Side chains at a nanobody interface with a DUF4286 protein

The surface covered by this nanobody was a patch of beta sheet, bordered by loops and a helix, on a DUF4286 domain-containing protein from Rikenellaceae. It offered a mixture of hydrophobic and polar side chains, with several acidic residues around the rim.

The target sequence was: MYIYNTSFMVEAPVHDRWLALVRDKYIPFLKKEGFDRITLSRILSPETAGQLTYSLQVRVAEIPDYQRLDGELFAEYETIASGLFDGQVLHFATLMKVIEE

The starting nanobody was: DVQLVESGGGLVQPGGSLRLSCAASGFTFSTRVMGWFRQAPGKEREFIGAINRRGDMTYYAISERGRFTISRDNSKNTLYLQMNSLRPEDTAVYYCAALAKNGLGGGSPRDYAYWGQGTLVTVSS

Co-folded model of the target and the binder:
Amino acid sequence: MYIYNTSFMVEAPVHDRWLALVRDKYIPFLKKEGFDRITLSRILSPETAGQLTYSLQVRVAEIPDYQRLDGELFAEYETIASGLFDGQVLHFATLMKVIEE
Amino acid sequence: DVQLVESGGGLVQPGGSLRLSCAASGFTFSTRVMGWFRQAPGKEREFIGAINRRGDMTYYAISERGRFTISRDNSKNTLYLQMNSLRPEDTAVYYCAALAKNGLGGGSPRDYAYWGQGTLVTVSS
């Protein structure tokens, strides 16, 4: 069992637009593609205090599912977000292996 | 012509510190997200971290574990990487890079339009 985590750092002027895009377009797209174990959270840790940082986590059973998420499916996010935020949204992906739940 | 020129590399002992600089010219520095990467011998180019246009938001790859600090001075068109508690595994060529205009940038080298030539950091006794 794995988690595909994408962290997003979002500047305040584009925050509401970015959050709507993720909730209304990207997450529904992922669900349509068969990924239904999705969690979107705002990160509140001290090192991110005063920042708009989000975590989008998708649980997957197998590495090929991760490879689809990190490849063709994230390319869809890039397509729908292209040109909208002018470098005000940064993203960083991490693959996690679930050890205990 | 666009130039990014890294400096401040050299030989340092384990546990030591170095501050790298990246001087930018030929583009509007203050409008670009900037990143630091490194490449150890025989390895792929590795993302270290990035800083937004104003310098008030930074992101670091998990692997650096809080030892590195990225900053910028837009009045001097200069990007900085402060490296502390250096280890032999930090030996690499360090590159600064500027995010592509209108890019949805992150940790992939493909997101970056301009690159410096690199500065060598060697951590050894």

All structures and binding outcomes here were computed, and none was measured in an experiment. Residues are numbered sequentially along each chain, without an antibody numbering scheme. Every substitution was in the nanobody, and each variant was built on and compared with the best design so far, which I call the working design.

We began with D56->H/G107->V. D56, in CDR2, only grazed target Q51, and G107, in CDR3, lay lightly against target H91 and F92. The pair was predicted to impair binding. No reliable pose emerged, so the loss could not be traced to either substitution.

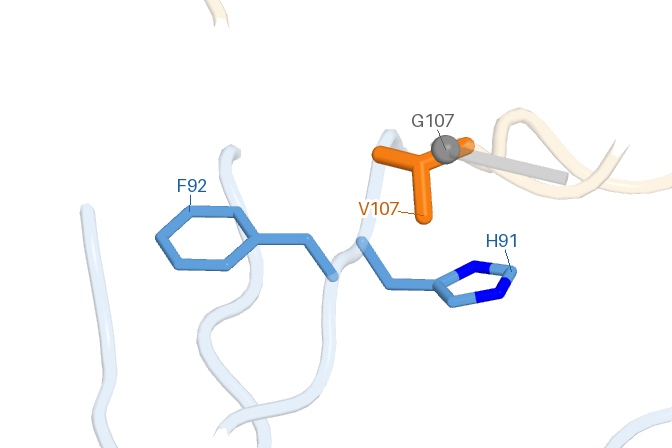
G107->V is shown near target H91 and F92, with the old residue gray, the new one orange and the target residues blue. Each close-up shows one of several predicted models, with close polar atoms joined by dashes; the text follows the consensus of the predictions, so the two can differ.

D56->R reversed the charge of that same aspartate beside target Q51. This was a poorer predicted binder, with no dependable placement on the target. The aspartate's marginal contact did not explain the result, though its charge or its influence on loop shape may have mattered.

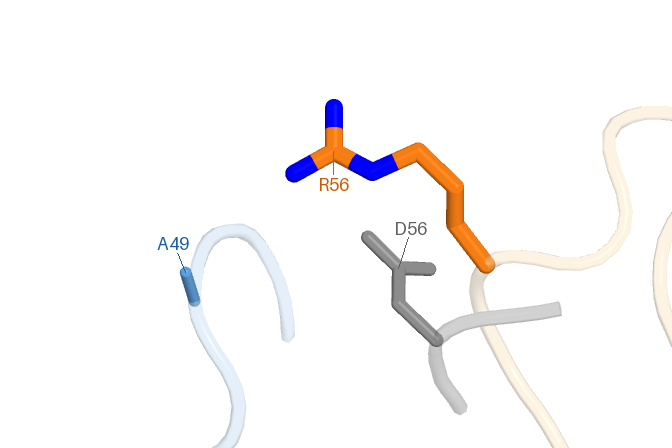
D56->R is shown with target A49.

N52->G/D56->S/Y59->R changed more of CDR2. Besides the light contact at D56, N52 had hydrogen-bonded to target E11, and Y59 had rested on target S7, M9 and F92. The combination was predicted to impair binding, and its pose was uncertain. Removing both a hydrogen-bonding amide and an aromatic ring was a plausible cause.

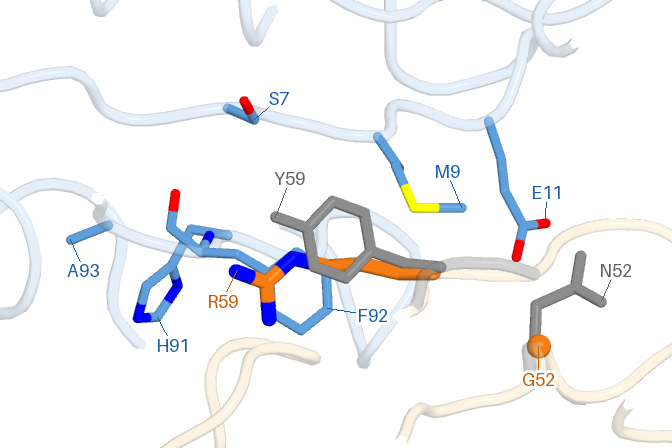
Y59->R and N52->G are laid onto the earlier design's pose, near target S7, M9, E11 and F92.

T58->I replaced a CDR2 threonine that just brushed target M9 and Q51. Predicted binding was essentially unchanged. Isoleucine made the same faint contacts, and although binder R53 gained a hydrogen bond to target Q88, the substitution was not kept.

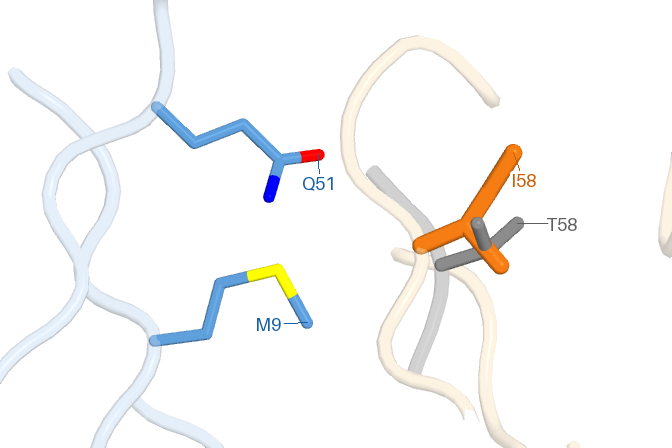
T58->I is shown beside target M9 and Q51.

D56->N/T58->E/G106->K altered residues with only glancing contacts: D56 with target Q51, T58 with target M9 and Q51, and G106 with target H91 and F92. The result was a poorer predicted binder. Without a trustworthy pose, the effects of the altered charges and added bulk remained unresolved.

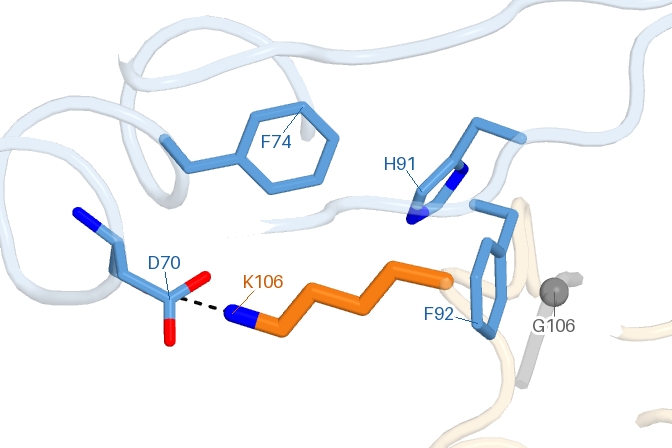
G106->K is shown with target D70, F74, H91 and F92.

L104->T/G106->M/G107->N lay entirely in CDR3. L104 had leaned on target E78 and A81 and made a backbone hydrogen bond to target H91, while both glycines had skimmed target H91 and F92. This variant was predicted to improve binding and became the working design.

The pose shifted, and T104 and M106 both formed backbone-to-backbone hydrogen bonds with target H91. M106 also lay against target M9, L90 and F92, while N107 met target F92 and hydrogen-bonded to the backbone of target A93. Binder R53 lost its salt bridge to target D86, and binder M57 left target M9 and E11. Closer pairing of CDR3 with the target strand probably outweighed those losses, though no single substitution could be credited.

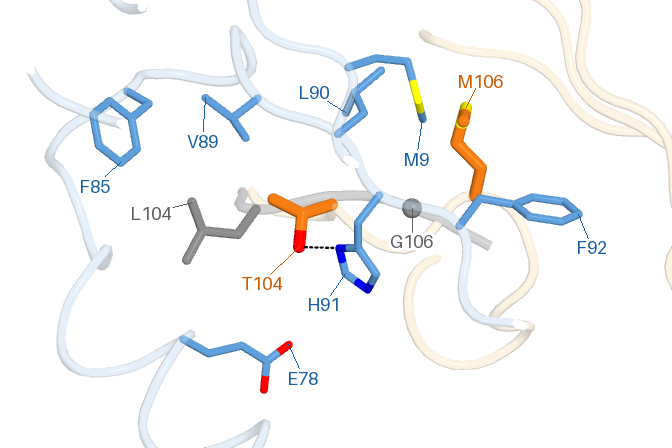
L104->T and G106->M are shown with target residues including M9, E78, L90, H91 and F92.

On that background came N52->S/N107->F. N52 now scarcely reached target Q51, whereas N107 engaged target F92 and A93. This was a far poorer predicted binder, with no reliable pose. Phenylalanine could not supply the amide's hydrogen bond, a likely cost, although the serine may have contributed.

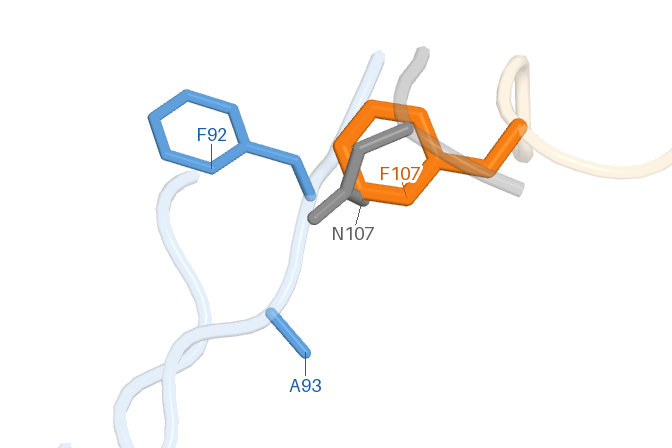
N107->F is shown beside target F92 and A93.

R54->A/M106->G removed a CDR2 arginine that formed a salt bridge with target E11, along with the methionine lying on target M9, L90 and F92. The pair was predicted to improve binding greatly and was carried forward.

A54 made no lasting target contact, and G106 kept the backbone bond to target H91. In a shifted pose, binder A50 reached target F92, binder M57 regained target M9, and binder R53 hydrogen-bonded to the backbone of target D86. Binder D111 also moved clear of the like-charged target E78. Smaller side chains may have let the whole nanobody seat better, but the two effects were not separated.

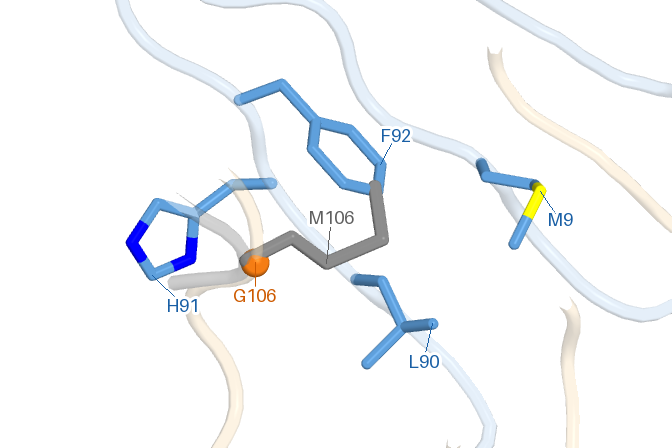
M106->G is shown with target M9, L90, H91 and F92.

T58->A shortened a threonine that by now made a backbone hydrogen bond to target Q51. It gave a much poorer predicted binder. Alanine only grazed target M9, the pose moved, and binder T104 lost its backbone pairing with target H91. Since isoleucine had been tolerated earlier, a beta-branched side chain may have helped hold this stretch in shape.

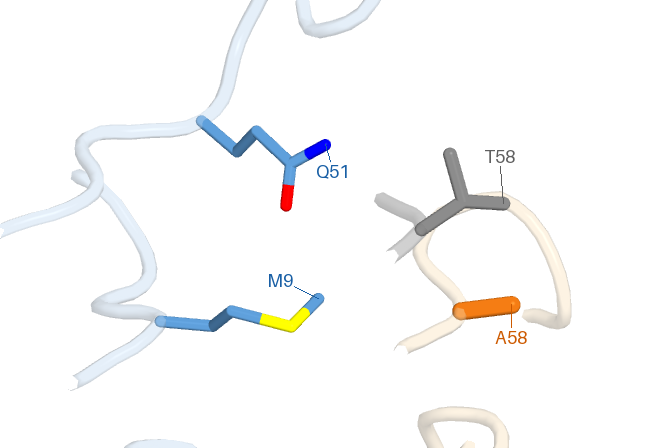
T58->A is shown near target M9 and Q51.

M57->K replaced the CDR2 methionine nestled against target M9, V10, E11 and Q51. It was predicted to impair binding severely, and no convincing pose was found. Lysine has a similar reach, but its charged tip probably suited this partly hydrophobic site badly.

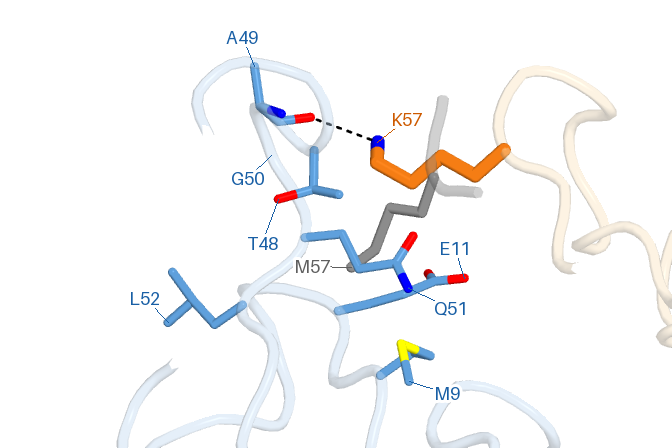
M57->K is shown with target residues including M9, E11 and Q51.

D56->S/M57->Y/Y59->W changed that methionine, the aspartate at the edge of target Q51, and the tyrosine that hydrogen-bonded to target S7 and touched target F92. This was a far poorer predicted binder that could not be placed with confidence. The larger rings may have crowded the sheet, though losing D56 could also have mattered.

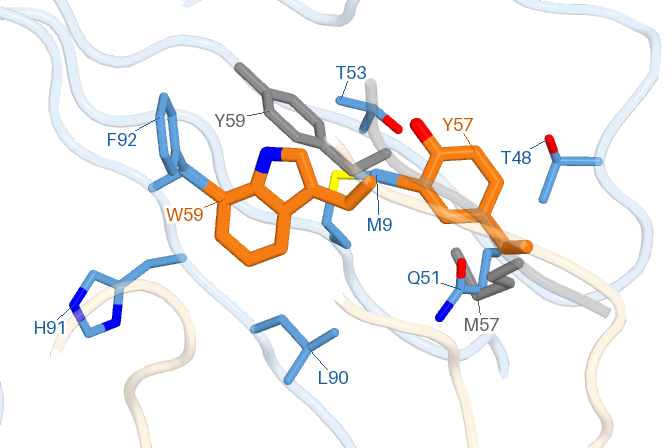
M57->Y and Y59->W are shown with target residues including M9, Q51, T53 and F92.

M57->F/Y59->I/T104->V replaced the same methionine and tyrosine, on target M9 and S7 respectively, plus the threonine bonded to target H91. The set was predicted to impair binding greatly. F57 touched target M9 and Q51, I59 reached only target M9, and V104 lay against target Y77, E78 and A81. Backbone pairing with target H91 disappeared at binder positions 104 and 106, suggesting that hydrophobic contact was a poor trade for it.

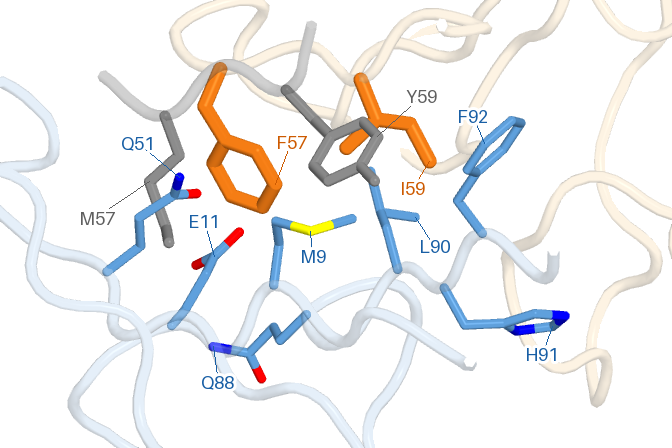
M57->F and Y59->I are shown with target residues including M9, Q51 and F92.

M57->I/Y59->M/T104->S started from those same contacts and also produced a much poorer predicted binder. I57 held only target E11, M59 moved onto target M9, L90 and H91, and S104 hardly engaged the target. The backbone bonds to target H91 were again lost, so keeping a hydroxyl at 104 was apparently insufficient in this combination.

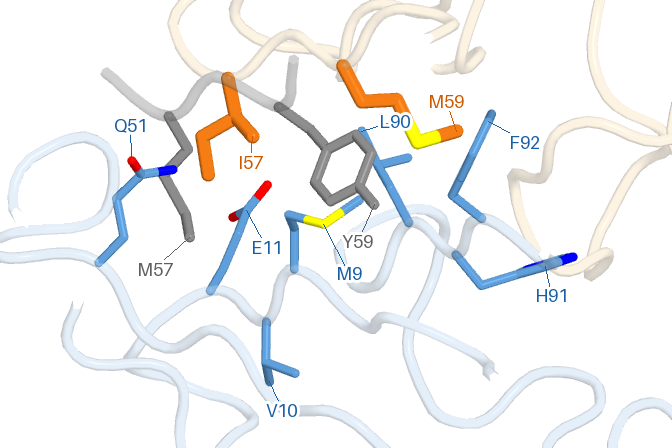
Y59->M and M57->I are shown with target residues including M9, E11, L90 and H91.

T58->L/G106->S changed two residues with backbone hydrogen bonds, to target Q51 and H91 respectively. It was predicted to impair binding sharply and left the pose undetermined. Leucine lacks beta branching and serine lacks glycine's flexibility, so either might have disturbed the backbone geometry.

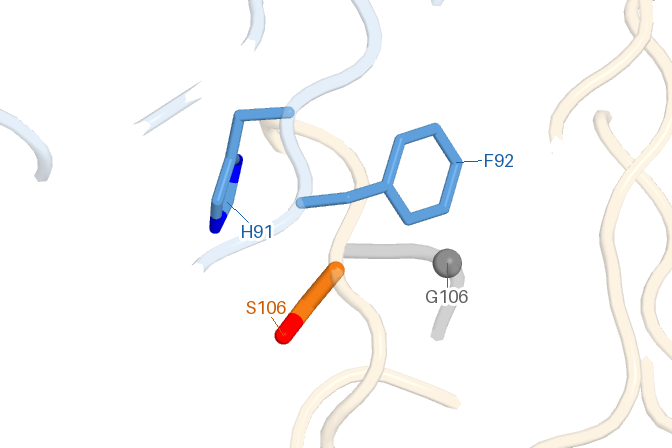
G106->S is shown beside target H91 and F92.

M57->R/T58->A replaced the methionine on target M9, V10, E11 and Q51 and its neighbor bonded to target Q51. This was a far poorer predicted binder. R57 retained only target Q51, A58 had no stable contact, and binder Y59 lost target S7. The alanine had been very costly alone, so arginine's share was unclear.

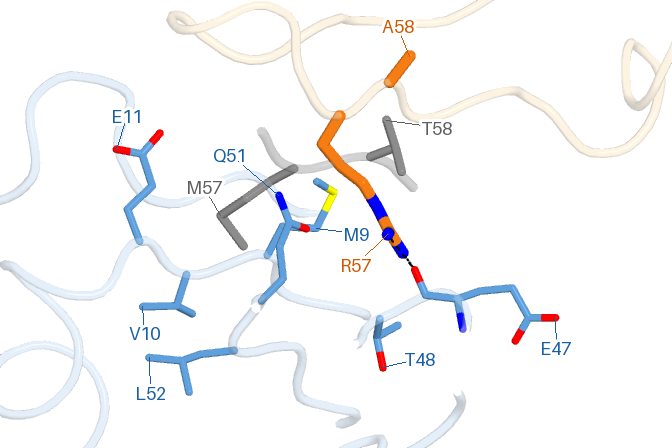
M57->R and T58->A are shown with target residues including M9, V10, E11 and Q51.

G105->S added a small side chain to a CDR3 glycine that only brushed target H91. It gave a better predicted binder, which became the working design. Serine settled against target H91, and binder Y59 gained contact with target T53. The serine probably filled a small gap without upsetting the neighboring backbone bonds.

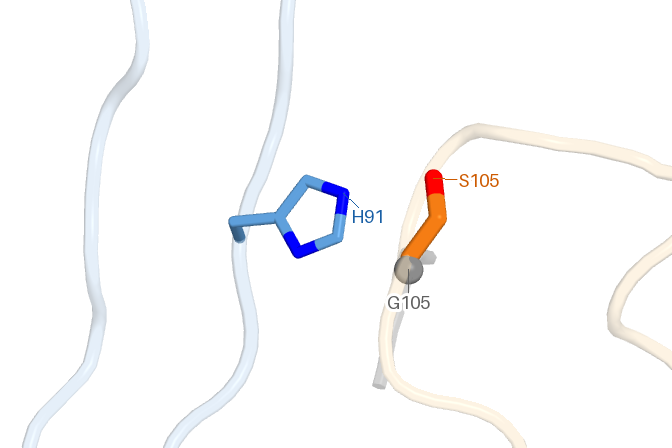
G105->S is shown beside target H91.

M57->K was then made in this new background, where methionine still touched target M9, V10, E11 and Q51. Again it was predicted to impair binding severely. Lysine kept target M9 and Q51 but lost the other two, and binder Y59 lost its bond to target S7 and its contact with target T53. No salt bridge to target E11 appeared, consistent with a site that preferred neutral packing.

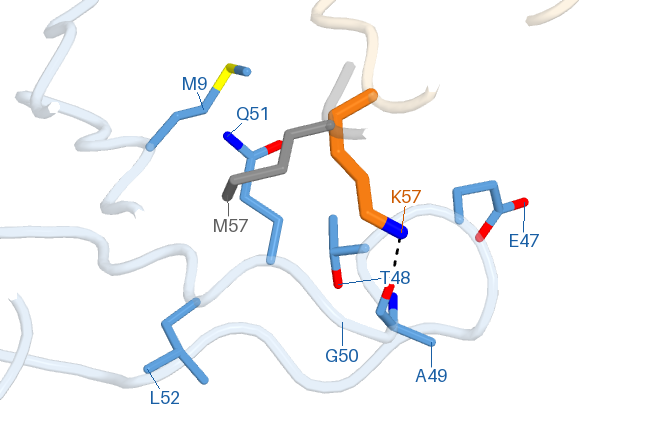
M57->K is shown with target residues including M9, E47 and Q51.

T58->V/Y59->W/S105->R changed the threonine bonded to target Q51, the tyrosine on target S7, T53 and F92, and the serine on target H91. The variant was a poorer predicted binder. V58 kept the backbone bond, and W59 added target I43 but lost the hydrogen bond to target S7. R105 formed salt bridges with target D70 and E78, yet binder T104 lost a bond to target H91 and binder D111 came near target E78. The new ion pairs apparently did not repay those costs.

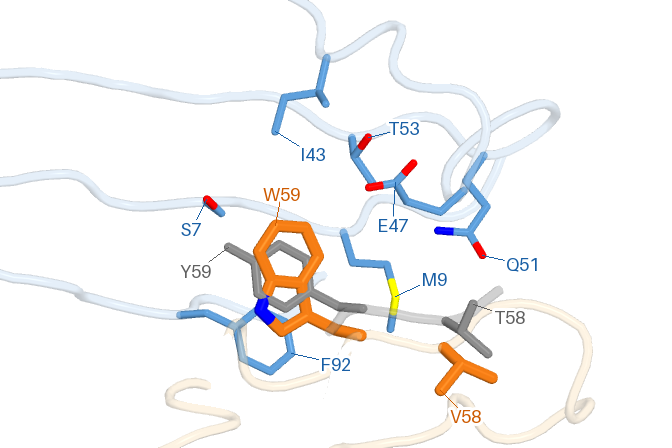
Y59->W and T58->V are shown with target residues including S7, I43, Q51, T53 and F92.

Y59->G/S105->L/G106->D replaced the tyrosine on target S7, T53 and F92 and two CDR3 residues engaging target H91. It was predicted to impair binding greatly, with no credible pose. Removing the ring while adding bulk and charge to CDR3 probably disrupted both parts of the interface.

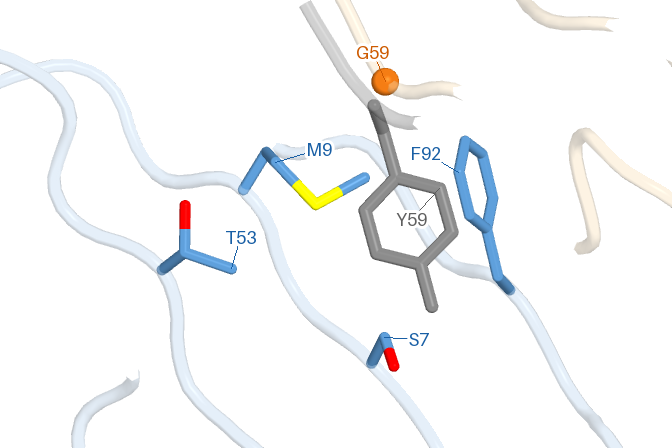
Y59->G is shown with target S7, M9, T53 and F92.

The best design overall therefore carried R54->A/L104->T/G105->S/G107->N, with position 106 back at glycine. It was a far better predicted binder than the start, and its interface was modelled with confidence.

Its sequence was: DVQLVESGGGLVQPGGSLRLSCAASGFTFSTRVMGWFRQAPGKEREFIGAINRAGDMTYYAISERGRFTISRDNSKNTLYLQMNSLRPEDTAVYYCAALAKNGTSGNSPRDYAYWGQGTLVTVSS

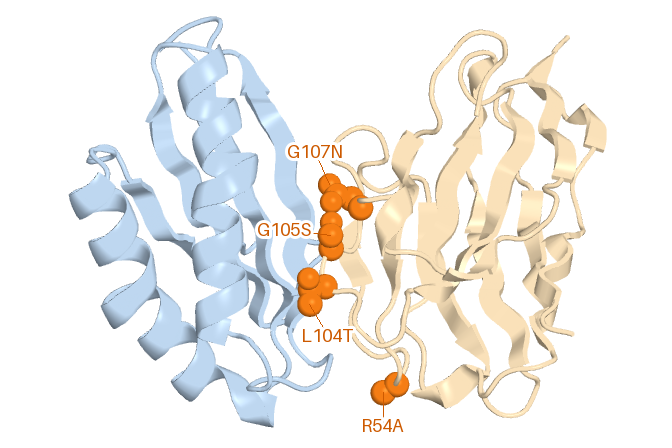
The final complex is shown with the target pale blue, the binder pale orange and the side chains that differ from the start as orange spheres.

What did this target want from a binder? The predictions favored a CDR3 that paired its backbone with target H91, using compact residues: threonine at 104, serine at 105, glycine at 106, and an asparagine at 107 that reached the backbone of target A93. In CDR2 they favored a flexible, neutral methionine at 57, a beta-branched threonine at 58, and a tyrosine at 59 that both bonded to target S7 and covered target F92. Binder V33, F47 and A50 completed the packing over target L90 and F92, while binder N52 and R53 supplied hydrogen bonds at the rim, beside a small alanine at 54.

The clearest things to avoid, each tested alone, were arginine at 56, lysine at 57 and alanine at 58. Combinations that replaced Y59 also fared badly every time. Overall, the predictions favored preserving the backbone pairing and the CDR2 packing over adding bulk or salt bridges at their expense.